# Editing a nanobody against a Uma2 family endonuclease

The starting design is a nanobody (VHH) modelled against a Uma2 family endonuclease from *Cylindrospermopsis raciborskii*, possibly a single domain of that protein. All structures here are predictions, and each effect on binding is judged by computation from the modelled interface rather than measured.

Target: ENNIPPQVVFEILSPGNNNTEMDKKKLFYLKHGVEEYYVYDPDKISLEVSIRENNSFKEIENFTTWTSPRLKIRFDMSQDELVIYYPDGSNTLVFLVYS

Starting nanobody: QVQLVESGGGLVQAGGSLRLSCAASGFTFNIILMHWYRQAPGKEREWVAAIPTSSGETHYADSVKGRFTISRDNAKNTVYLQMNSLKPEDTAVYYCNVFIFGHIGLLLAYWGQGTQVTVSA

The two are predicted to dock like this:
Amino acid sequence: ENNIPPQVVFEILSPGNNNTEMDKKKLFYLKHGVEEYYVYDPDKISLEVSIRENNSFKEIENFTTWTSPRLKIRFDMSQDELVIYYPDGSNTLVFLVYS
Amino acid sequence: QVQLVESGGGLVQAGGSLRLSCAASGFTFNIILMHWYRQAPGKEREWVAAIPTSSGETHYADSVKGRFTISRDNAKNTVYLQMNSLKPEDTAVYYCNVFIFGHIGLLLAYWGQGTQVTVSA
């Protein structure tokens, strides 16, 4: 019954996604305790970052890089792609390959 | 419901060793990324180690390199942290973190409740 959503959610958009479905997902995750919600659009090369502040998500705007408060990983948008770094400076493709 | 159960913490003297385990259950999806974090009293949570799905690849915070080893057993959905040459500075609550593949384009991250490691001088 109580499949609690995780504290961090990472999502890559696909051609089938639409704004209404994404708004419903965002509200659902907010309602169920998600702290960080990331949405990467590979067509636009854009990353939406939503961070919980009390009972709402605050969208982080105007960034080239963003470090996840909970994961301590860095999302780097400075090139024409998303690159994700661990704190030791190494990168990983796991988030992009499996999502 | 997803459950993460950490174990293996305890009190140990400096120079000693502990092996932490985190067993994940309650889902039918693959775990594709596993991490350990720690948080000492009054400090921010610190990333310790990662083991992505690529075989053999592991990453460590500078403060634990050469002393800690992360490993995983995919058949048991379990991640391990072997901690050697422990120092008082390693005292913290250790949390495992797993990413579960929800569906194409969706990764979901879960944390366990933590296990206390106390390293006495």
């Amino acid at each position: 019954e109580n499949n609690i959503p995780p504290q961090v959610v990472f999502e890559i958009l696909s051609p089938g996604n639409n704004n209404t479905e994404m708004d419903k997902k965002k509200l659902f995750y907010l309602k169920h305790g998600v702290e960080e919600y990331y949405v990467y659009d590979p067509d636009k090369i854009s990353l939406e970052v939503s961070i919980r502040e009390n009972n709402s998500f605050k969208e982080i705007e105007n960034f080239t890089t963003w470090t996840s408060p909970r994961l301590k990983i860095r999302f780097d948008m400075s090139q024409d792609e998303l690159v994700i770094y661990y704190p030791d400076g190494s990168n990983t493709l796991v988030f992009l390959v499996y999502s | 419901q997803v459950q993460l159960v950490e174990s293996g913490g305890g009190l140990v003297q400096a120079g000693g060793s502990l092996r932490l385990s985190c067993a994940a259950s309650g889902f039918t999806f693959n775990i594709i990324l596993m991490h350990w974090y720690r948080q000492a009293p009054g400090k921010e949570r610190e990333w310790v180690a990662a083991i992505p799905t690529s075989s053999g690849e592991t990453h460590y915070a500078d403060s634990v390199k050469g002393r800690f080893t992360i490993s995983r057993d995919n058949a048991k959905n379990t991640v391990y942290l072997q901690m050697n040459s422990l120092k008082p500075e390693d005292t913290a609550v250790y949390y495992c973190n797993v990413f579960i593949f929800g569906h194409i384009g969706l990764l979901l991250a879960y944390w366990g409740q933590g296990t206390q490691v106390t390293v006495s001088a």

Residues are numbered sequentially along each chain, not by an antibody scheme.

The binder's CDR3 lies along a target strand, with Gly105, Leu107 and Ala109 making backbone hydrogen bonds in the stretch from target Gln7 to Ile12. Binder Ile32, Leu33, Phe99 and Phe101 cover a hydrophobic patch formed by the target's helical Val94, Phe95 and Tyr98 and its loop residue Leu71. CDR2 and neighbouring side chains gather around target Tyr86. From the framework, Tyr37 hydrogen-bonds to the backbone of target Leu71, and Glu44 forms a salt bridge with target Lys72.

## Trial 1: Pro52→Arg

Pro52→Arg in CDR2 is predicted to weaken binding greatly. The proline rests against target Tyr86, whereas the variant has no reliable docked position. A long, charged side chain probably fits poorly where a compact, nonpolar ring sat.

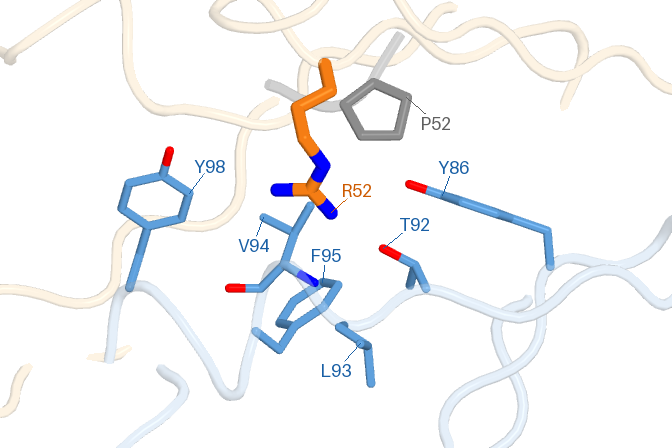
Pro52→Arg, laid onto the earlier design's pose, with the old side chain gray, the new one orange and target residues including Tyr86, Val94 and Phe95 blue. Dashes in these pictures mark polar contacts in a single prediction; the text counts only contacts that most of the models share.

## Trial 2: Thr53→Ser/Asn97→Ala

The predicted effect of Thr53→Ser/Asn97→Ala is strongly negative. Thr53 in CDR2 lies against target Tyr98, and Asn97 in CDR3 only grazes target Leu71. With both side chains trimmed, the binder's placement becomes uncertain, and either edit could be responsible.

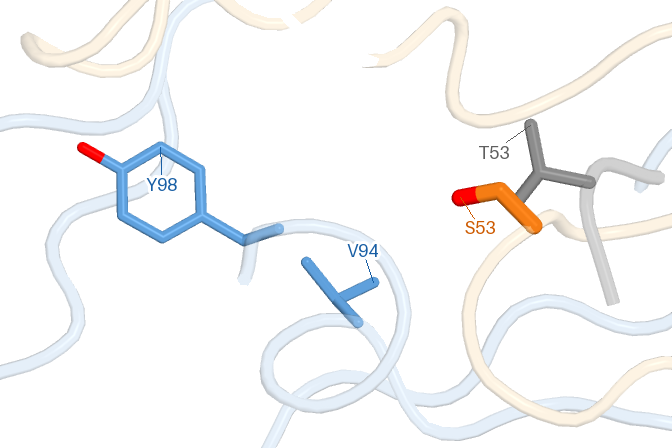
Thr53→Ser beside target Val94 and Tyr98.

## Trial 3: Phe99→Tyr

Phe99→Tyr is predicted to diminish binding sharply. This CDR3 ring contacts target Leu71 and Phe95, and adding a hydroxyl leaves no dependable model of the complex. A likely reason is that these hydrophobic neighbours offer the hydroxyl neither room nor a hydrogen-bond partner.

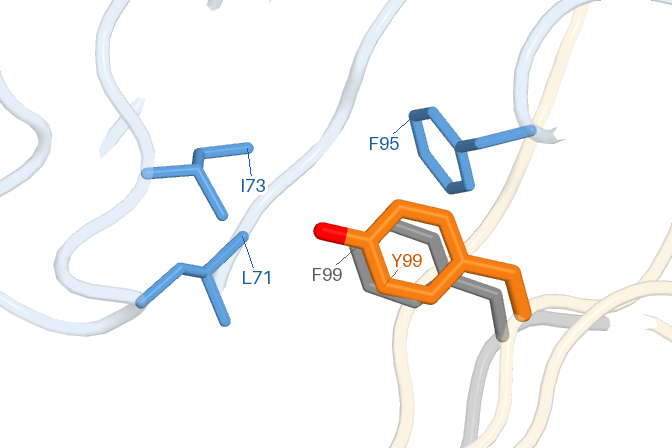
Phe99→Tyr with target Leu71, Ile73 and Phe95.

## Trial 4: Leu108→Ile

For Leu108→Ile in CDR3, the predicted effect is large and negative. Leucine reaches target Pro6 and Val9, but isoleucine keeps only Pro6, and a new contact between binder Gln113 and target Asn2 does not compensate. Branching next to the backbone appears to put the bulk in the wrong place to cover Val9.

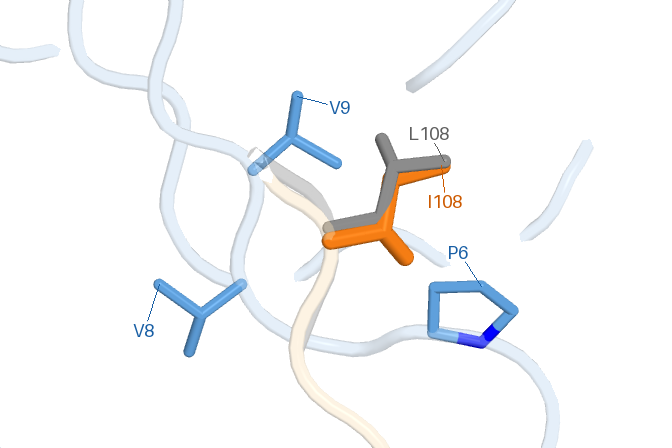
Leu108→Ile with target Pro6, Val8 and Val9.

## Trial 5: Leu33→Val

Leu33→Val is predicted to weaken binding severely. The CDR1 leucine presses on target Phe95, and the valine variant cannot be placed with confidence. The shorter side chain may fall short of that ring.

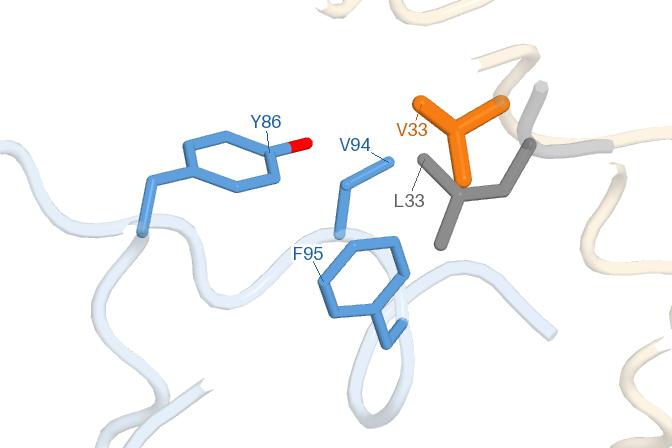
Leu33→Val near target Tyr86, Val94 and Phe95.

## Trial 6: Leu33→Phe

Leu33→Phe is predicted to diminish binding. The ring keeps the contact with target Phe95 and adds Val94, so the contacts alone do not explain the decline. With valine also disfavoured, the site seems sensitive to size and shape.

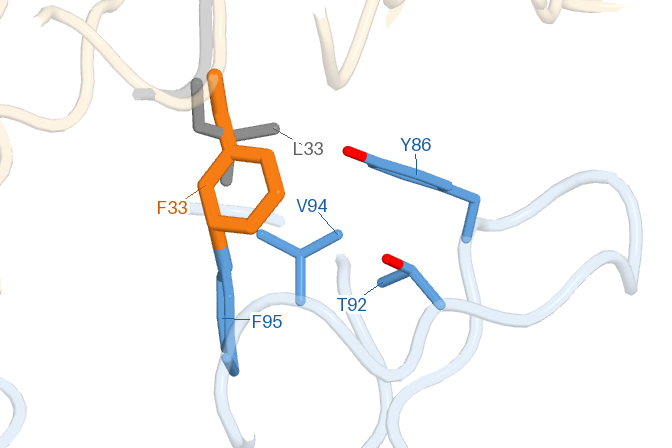
Leu33→Phe among target Tyr86, Thr92, Val94 and Phe95.

## Trial 7: His35→Met

His35→Met in CDR1 is predicted to strengthen binding. Histidine packs against target Tyr86 and hydrogen-bonds to it, while methionine merely brushes target Leu71. Around it, binder Leu33 gains contact with Tyr86 as binder Trp47 and Pro52 lose theirs, and binder Val2 forms a backbone hydrogen bond with target Ile4.

A flexible, nonpolar side chain may let the surfaces settle together more comfortably, outweighing the lost hydrogen bond. This variant becomes the best design so far, and Met35 is carried forward.

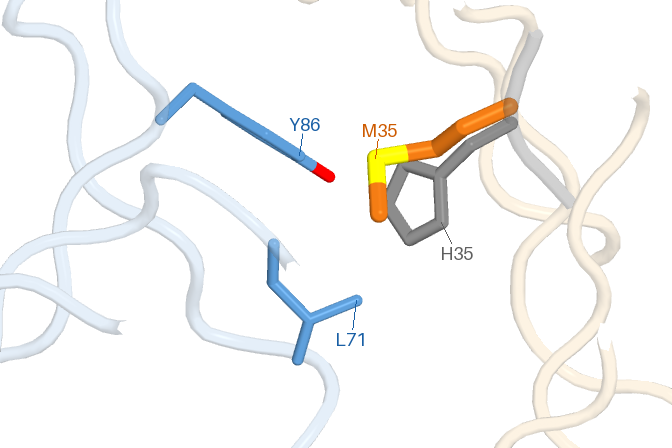
His35→Met with target Leu71 and Tyr86.

## Trial 8: His59→Met/Leu107→Asp

His59→Met/Leu107→Asp has a strongly negative predicted effect. In the best design so far, His59 of CDR2 lies on target Tyr86 and hydrogen-bonds to Asp88 and Ser90, while Leu107 of CDR3 contacts target Phe10 and Phe95. The variant has no well-defined binding mode. Losing the histidine's polar bonds and placing a charge among aromatic rings could each be costly.

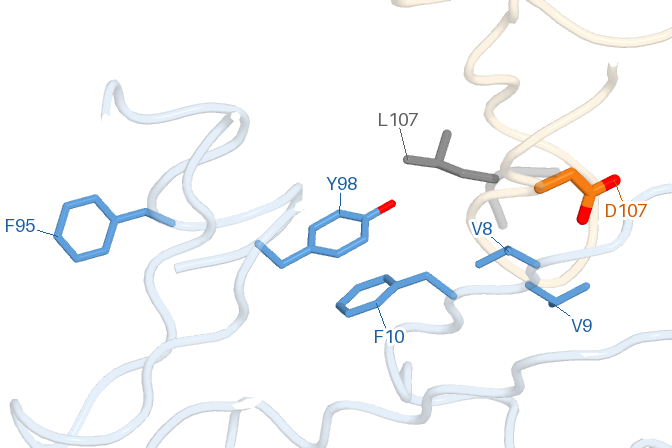
Leu107→Asp near target Phe10, Phe95 and Tyr98.

## Trial 9: Leu108→Phe

Leu108→Phe is predicted to leave binding essentially unchanged. Unlike isoleucine, the ring preserves contact with both target Pro6 and Val9, and it also reaches the helical Tyr29. The extra reach brings no evident benefit, so the best design so far keeps leucine.

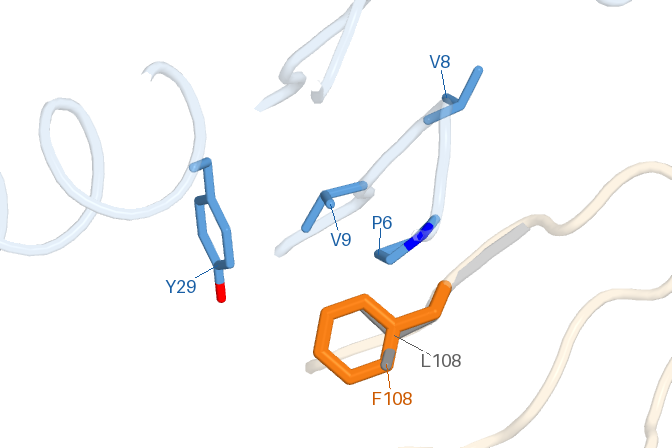
Leu108→Phe with target Pro6, Val9 and Tyr29.

## Trial 10: Leu33→Trp

The predicted effect of Leu33→Trp is negative. Leucine now sits against target Tyr86 and Phe95, whereas tryptophan touches Ile73, Tyr86, Thr92 and Val94 but misses Phe95. Despite some gains elsewhere, binder Ile32 also loses target Val94 and Tyr98. The large ring seems to disturb CDR1's fit, and leucine outperforms both smaller and larger replacements.

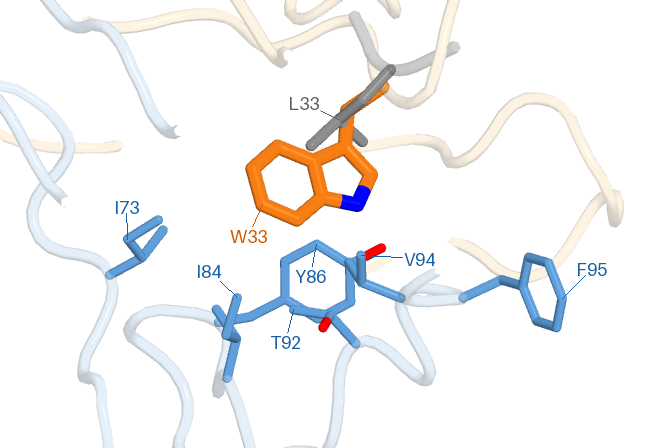
Leu33→Trp among target Ile73, Tyr86, Thr92, Val94 and Phe95.

## Trial 11: Pro52→Phe

Pro52→Phe is predicted to diminish binding greatly. In the Met35 background the proline contacts target Val94, and its replacement leaves the docking unresolved. Since a hydrophobic residue fares poorly as arginine did, bulk or the loss of proline's backbone constraint is a likelier cause than charge alone.

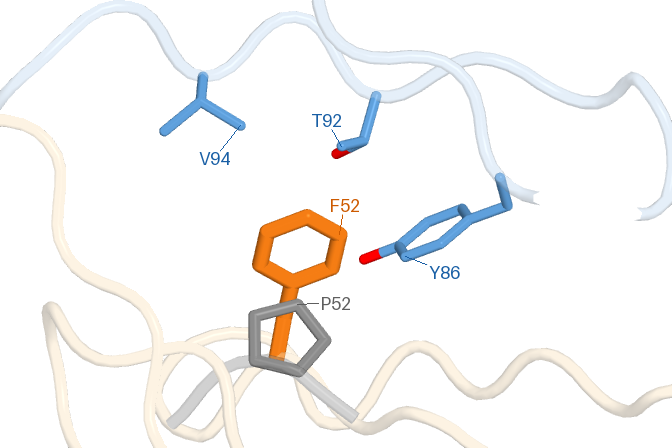
Pro52→Phe near target Tyr86, Thr92 and Val94.

## Trial 12: His59→Val/Asn97→Tyr

Together, His59→Val/Asn97→Tyr are predicted to weaken binding. Valine stays against target Tyr86 but cannot hydrogen-bond to Asp88 or Ser90. The new tyrosine makes firmer contact with target Leu71, and binder Arg45 no longer sits near the like-charged target Arg70. The lost hydrogen bonds may outweigh these apparent gains, though neither edit is tested alone.

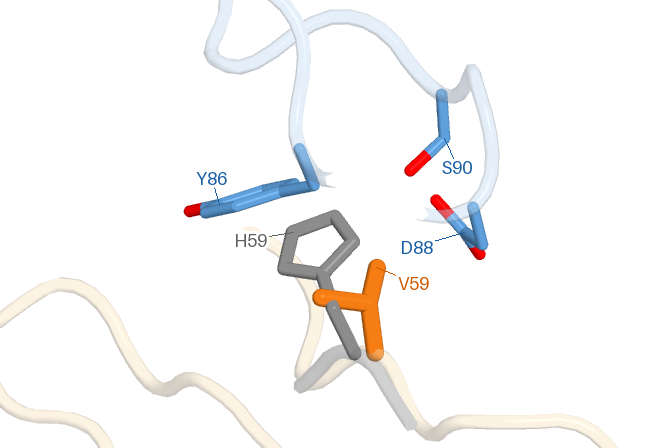
His59→Val with target Tyr86, Asp88 and Ser90.

## Trial 13: Ile104→Tyr/Leu108→Asp

Ile104→Tyr/Leu108→Asp, both in CDR3, are predicted to weaken binding markedly. Ile104 only skims target Ser99, and tyrosine finds no lasting partner. Aspartate gives up leucine's packing against target Pro6 and Val9, retaining only glancing contact with the strand. The binder's N-terminus also releases target Ile4, and its Leu33 loses target Phe95. A charge on this nonpolar surface is a plausible cause, but the tyrosine may contribute.

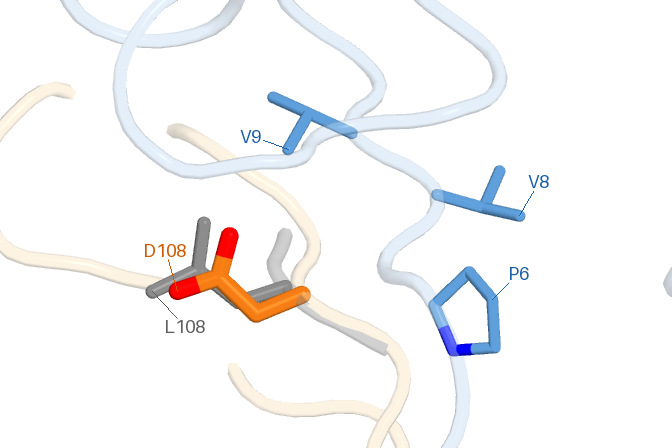
Leu108→Asp beside target Pro6, Val8 and Val9.

## Trial 14: Pro52→Arg

Pro52→Arg, now in the Met35 background, again has a large negative predicted effect. Arginine trades proline's contact with target Val94 for a hydrogen bond to the backbone of target Thr92. Meanwhile, binder Ile32 loses target Val94 and Tyr98, and binder Leu33 loses target Phe95. This suggests that a large residue here pries CDR1 off the helix.

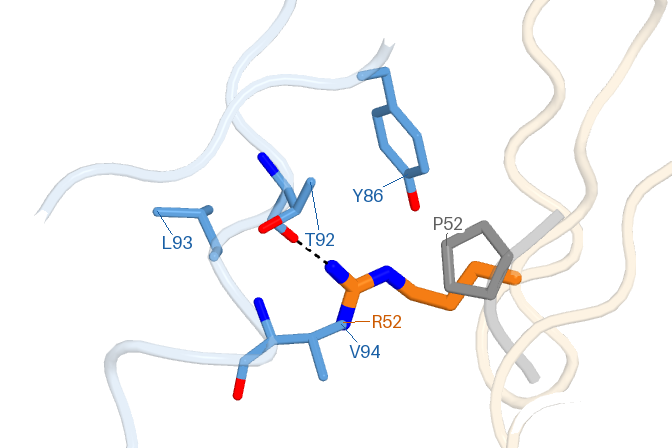
Pro52→Arg with target Tyr86, Thr92, Leu93 and Val94.

## Trial 15: Phe101→Leu/Leu108→Phe

Phe101→Leu/Leu108→Phe is predicted to boost binding. Within CDR3, Leu101 contacts target Tyr98 as phenylalanine did, and Phe108 adds target Tyr29 to Pro6 and Val9. Leu108→Phe alone was neutral in this background, so the gain presumably comes from Leu101 or from the combination. The contacts do not reveal why leucine would suit Tyr98 better. Both edits join Met35 in the best design so far.

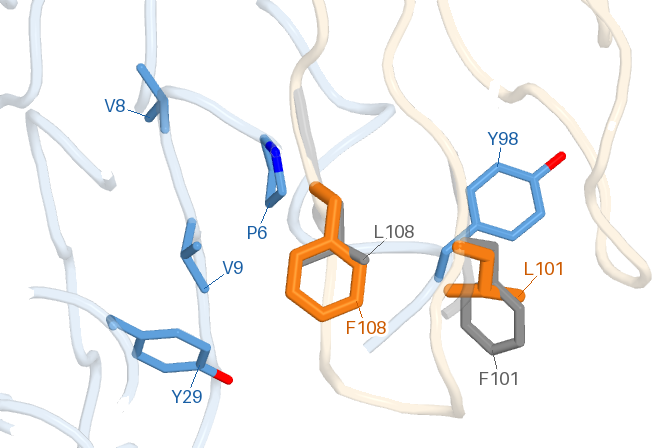
Leu108→Phe and Phe101→Leu with target Pro6, Val9, Tyr29 and Tyr98.

## Trial 16: Glu57→Asp/Gly105→Tyr

For Glu57→Asp/Gly105→Tyr, the predicted effect is sharply negative. Shortening the CDR2 glutamate removes a marginal contact with target Tyr86. In CDR3, Gly105 makes backbone hydrogen bonds to target Ile12 and Tyr98; tyrosine keeps the first and packs against Ile12 and Ser14, but loses the second. Binder Ile32 and Pro52 also lose their contacts with target Tyr98 and Val94, respectively. Glycine may let the loop meet strand and helix at once, although this pair does not isolate its role.

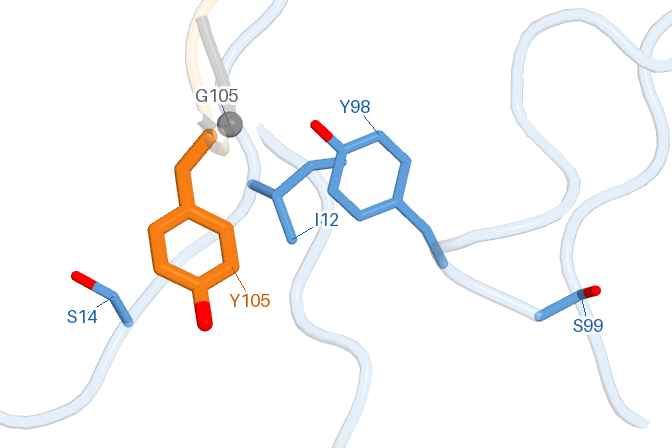
Gly105→Tyr near target Ile12, Ser14 and Tyr98.

## Trial 17: Phe99→Gly/Phe108→Tyr

Phe99→Gly/Phe108→Tyr is predicted to diminish binding substantially. Glycine abandons target Leu71 and Phe95, while Tyr108 holds target Pro6 and Val9 but loses Tyr29. Binder Ala109 shifts from target Val8 to Leu71, and binder Trp111 gains a hydrogen bond to target Gln7. A cavity at position 99 could well explain the decline, though the added hydroxyl at 108 may share the cost.

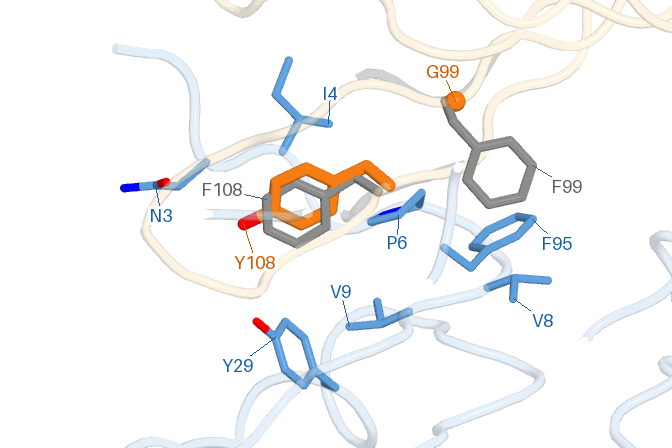
Phe108→Tyr and Phe99→Gly with target Pro6, Val9, Tyr29 and Phe95.

## Trial 18: Leu106→Met/Leu107→Gly

Leu106→Met/Leu107→Gly is predicted to weaken binding greatly. Methionine maintains the contact with target Glu11. Glycine keeps the backbone hydrogen bond to target Phe10 but has no side chain to pack against Phe10 and Phe95. Binder Phe99 and Phe108 also lose target Leu71 and Tyr29, respectively. Strand pairing alone seems insufficient, though the two edits cannot be separated.

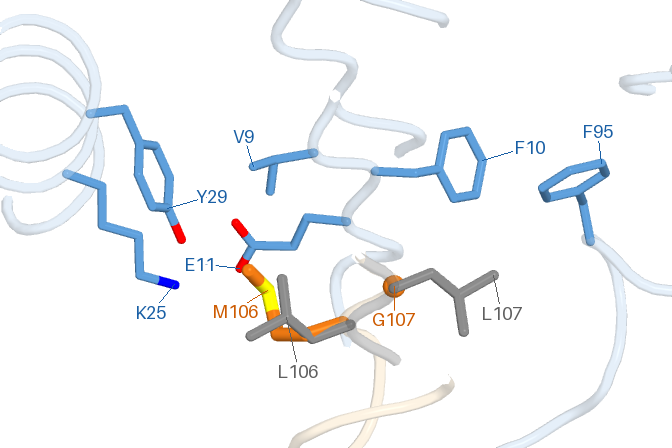
Leu107→Gly and Leu106→Met with target Phe10, Glu11 and Phe95.

## The resulting design

The best design overall comes from trial 15 and carries His35→Met/Phe101→Leu/Leu108→Phe. Its interface is modelled with confidence, and it is predicted to bind far more strongly than the start.

Final nanobody: QVQLVESGGGLVQAGGSLRLSCAASGFTFNIILMMWYRQAPGKEREWVAAIPTSSGETHYADSVKGRFTISRDNAKNTVYLQMNSLKPEDTAVYYCNVFILGHIGLLFAYWGQGTQVTVSA

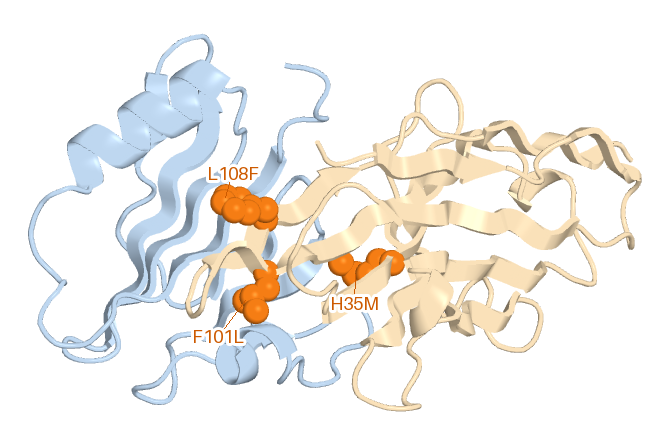
The whole final complex, with the target pale blue, the binder pale orange and the side chains that differ from the start as orange spheres.

## What this target wants from a binder

The predictions favor a CDR3 whose backbone pairs with the target strand from Gln7 to Ile12, supported by closely fitted hydrophobic side chains. Binder Leu33, Phe99 and Leu107 converge on target Phe95. Position 33 does best with leucine, and position 99 with a phenyl ring lacking a hydroxyl. Position 108 accepts leucine or phenylalanine across target Pro6 and Val9, and Leu101 against target Tyr98 is favored in company with Phe108.

Near target Tyr86 and Val94, the models prefer methionine to histidine at binder position 35 and a compact proline at 52. Evidence from paired edits more tentatively supports keeping binder Gly105, Leu107 and the hydrogen bonds from His59 to target Asp88 and Ser90.

The predictions argue against bulky residues at binder positions 33 and 52, against valine at 33 or isoleucine at 108, and probably against charges or cavities within CDR3's hydrophobic contacts. An added contact is not favored when it comes at the expense of packing against target Val94, Phe95 and Tyr98.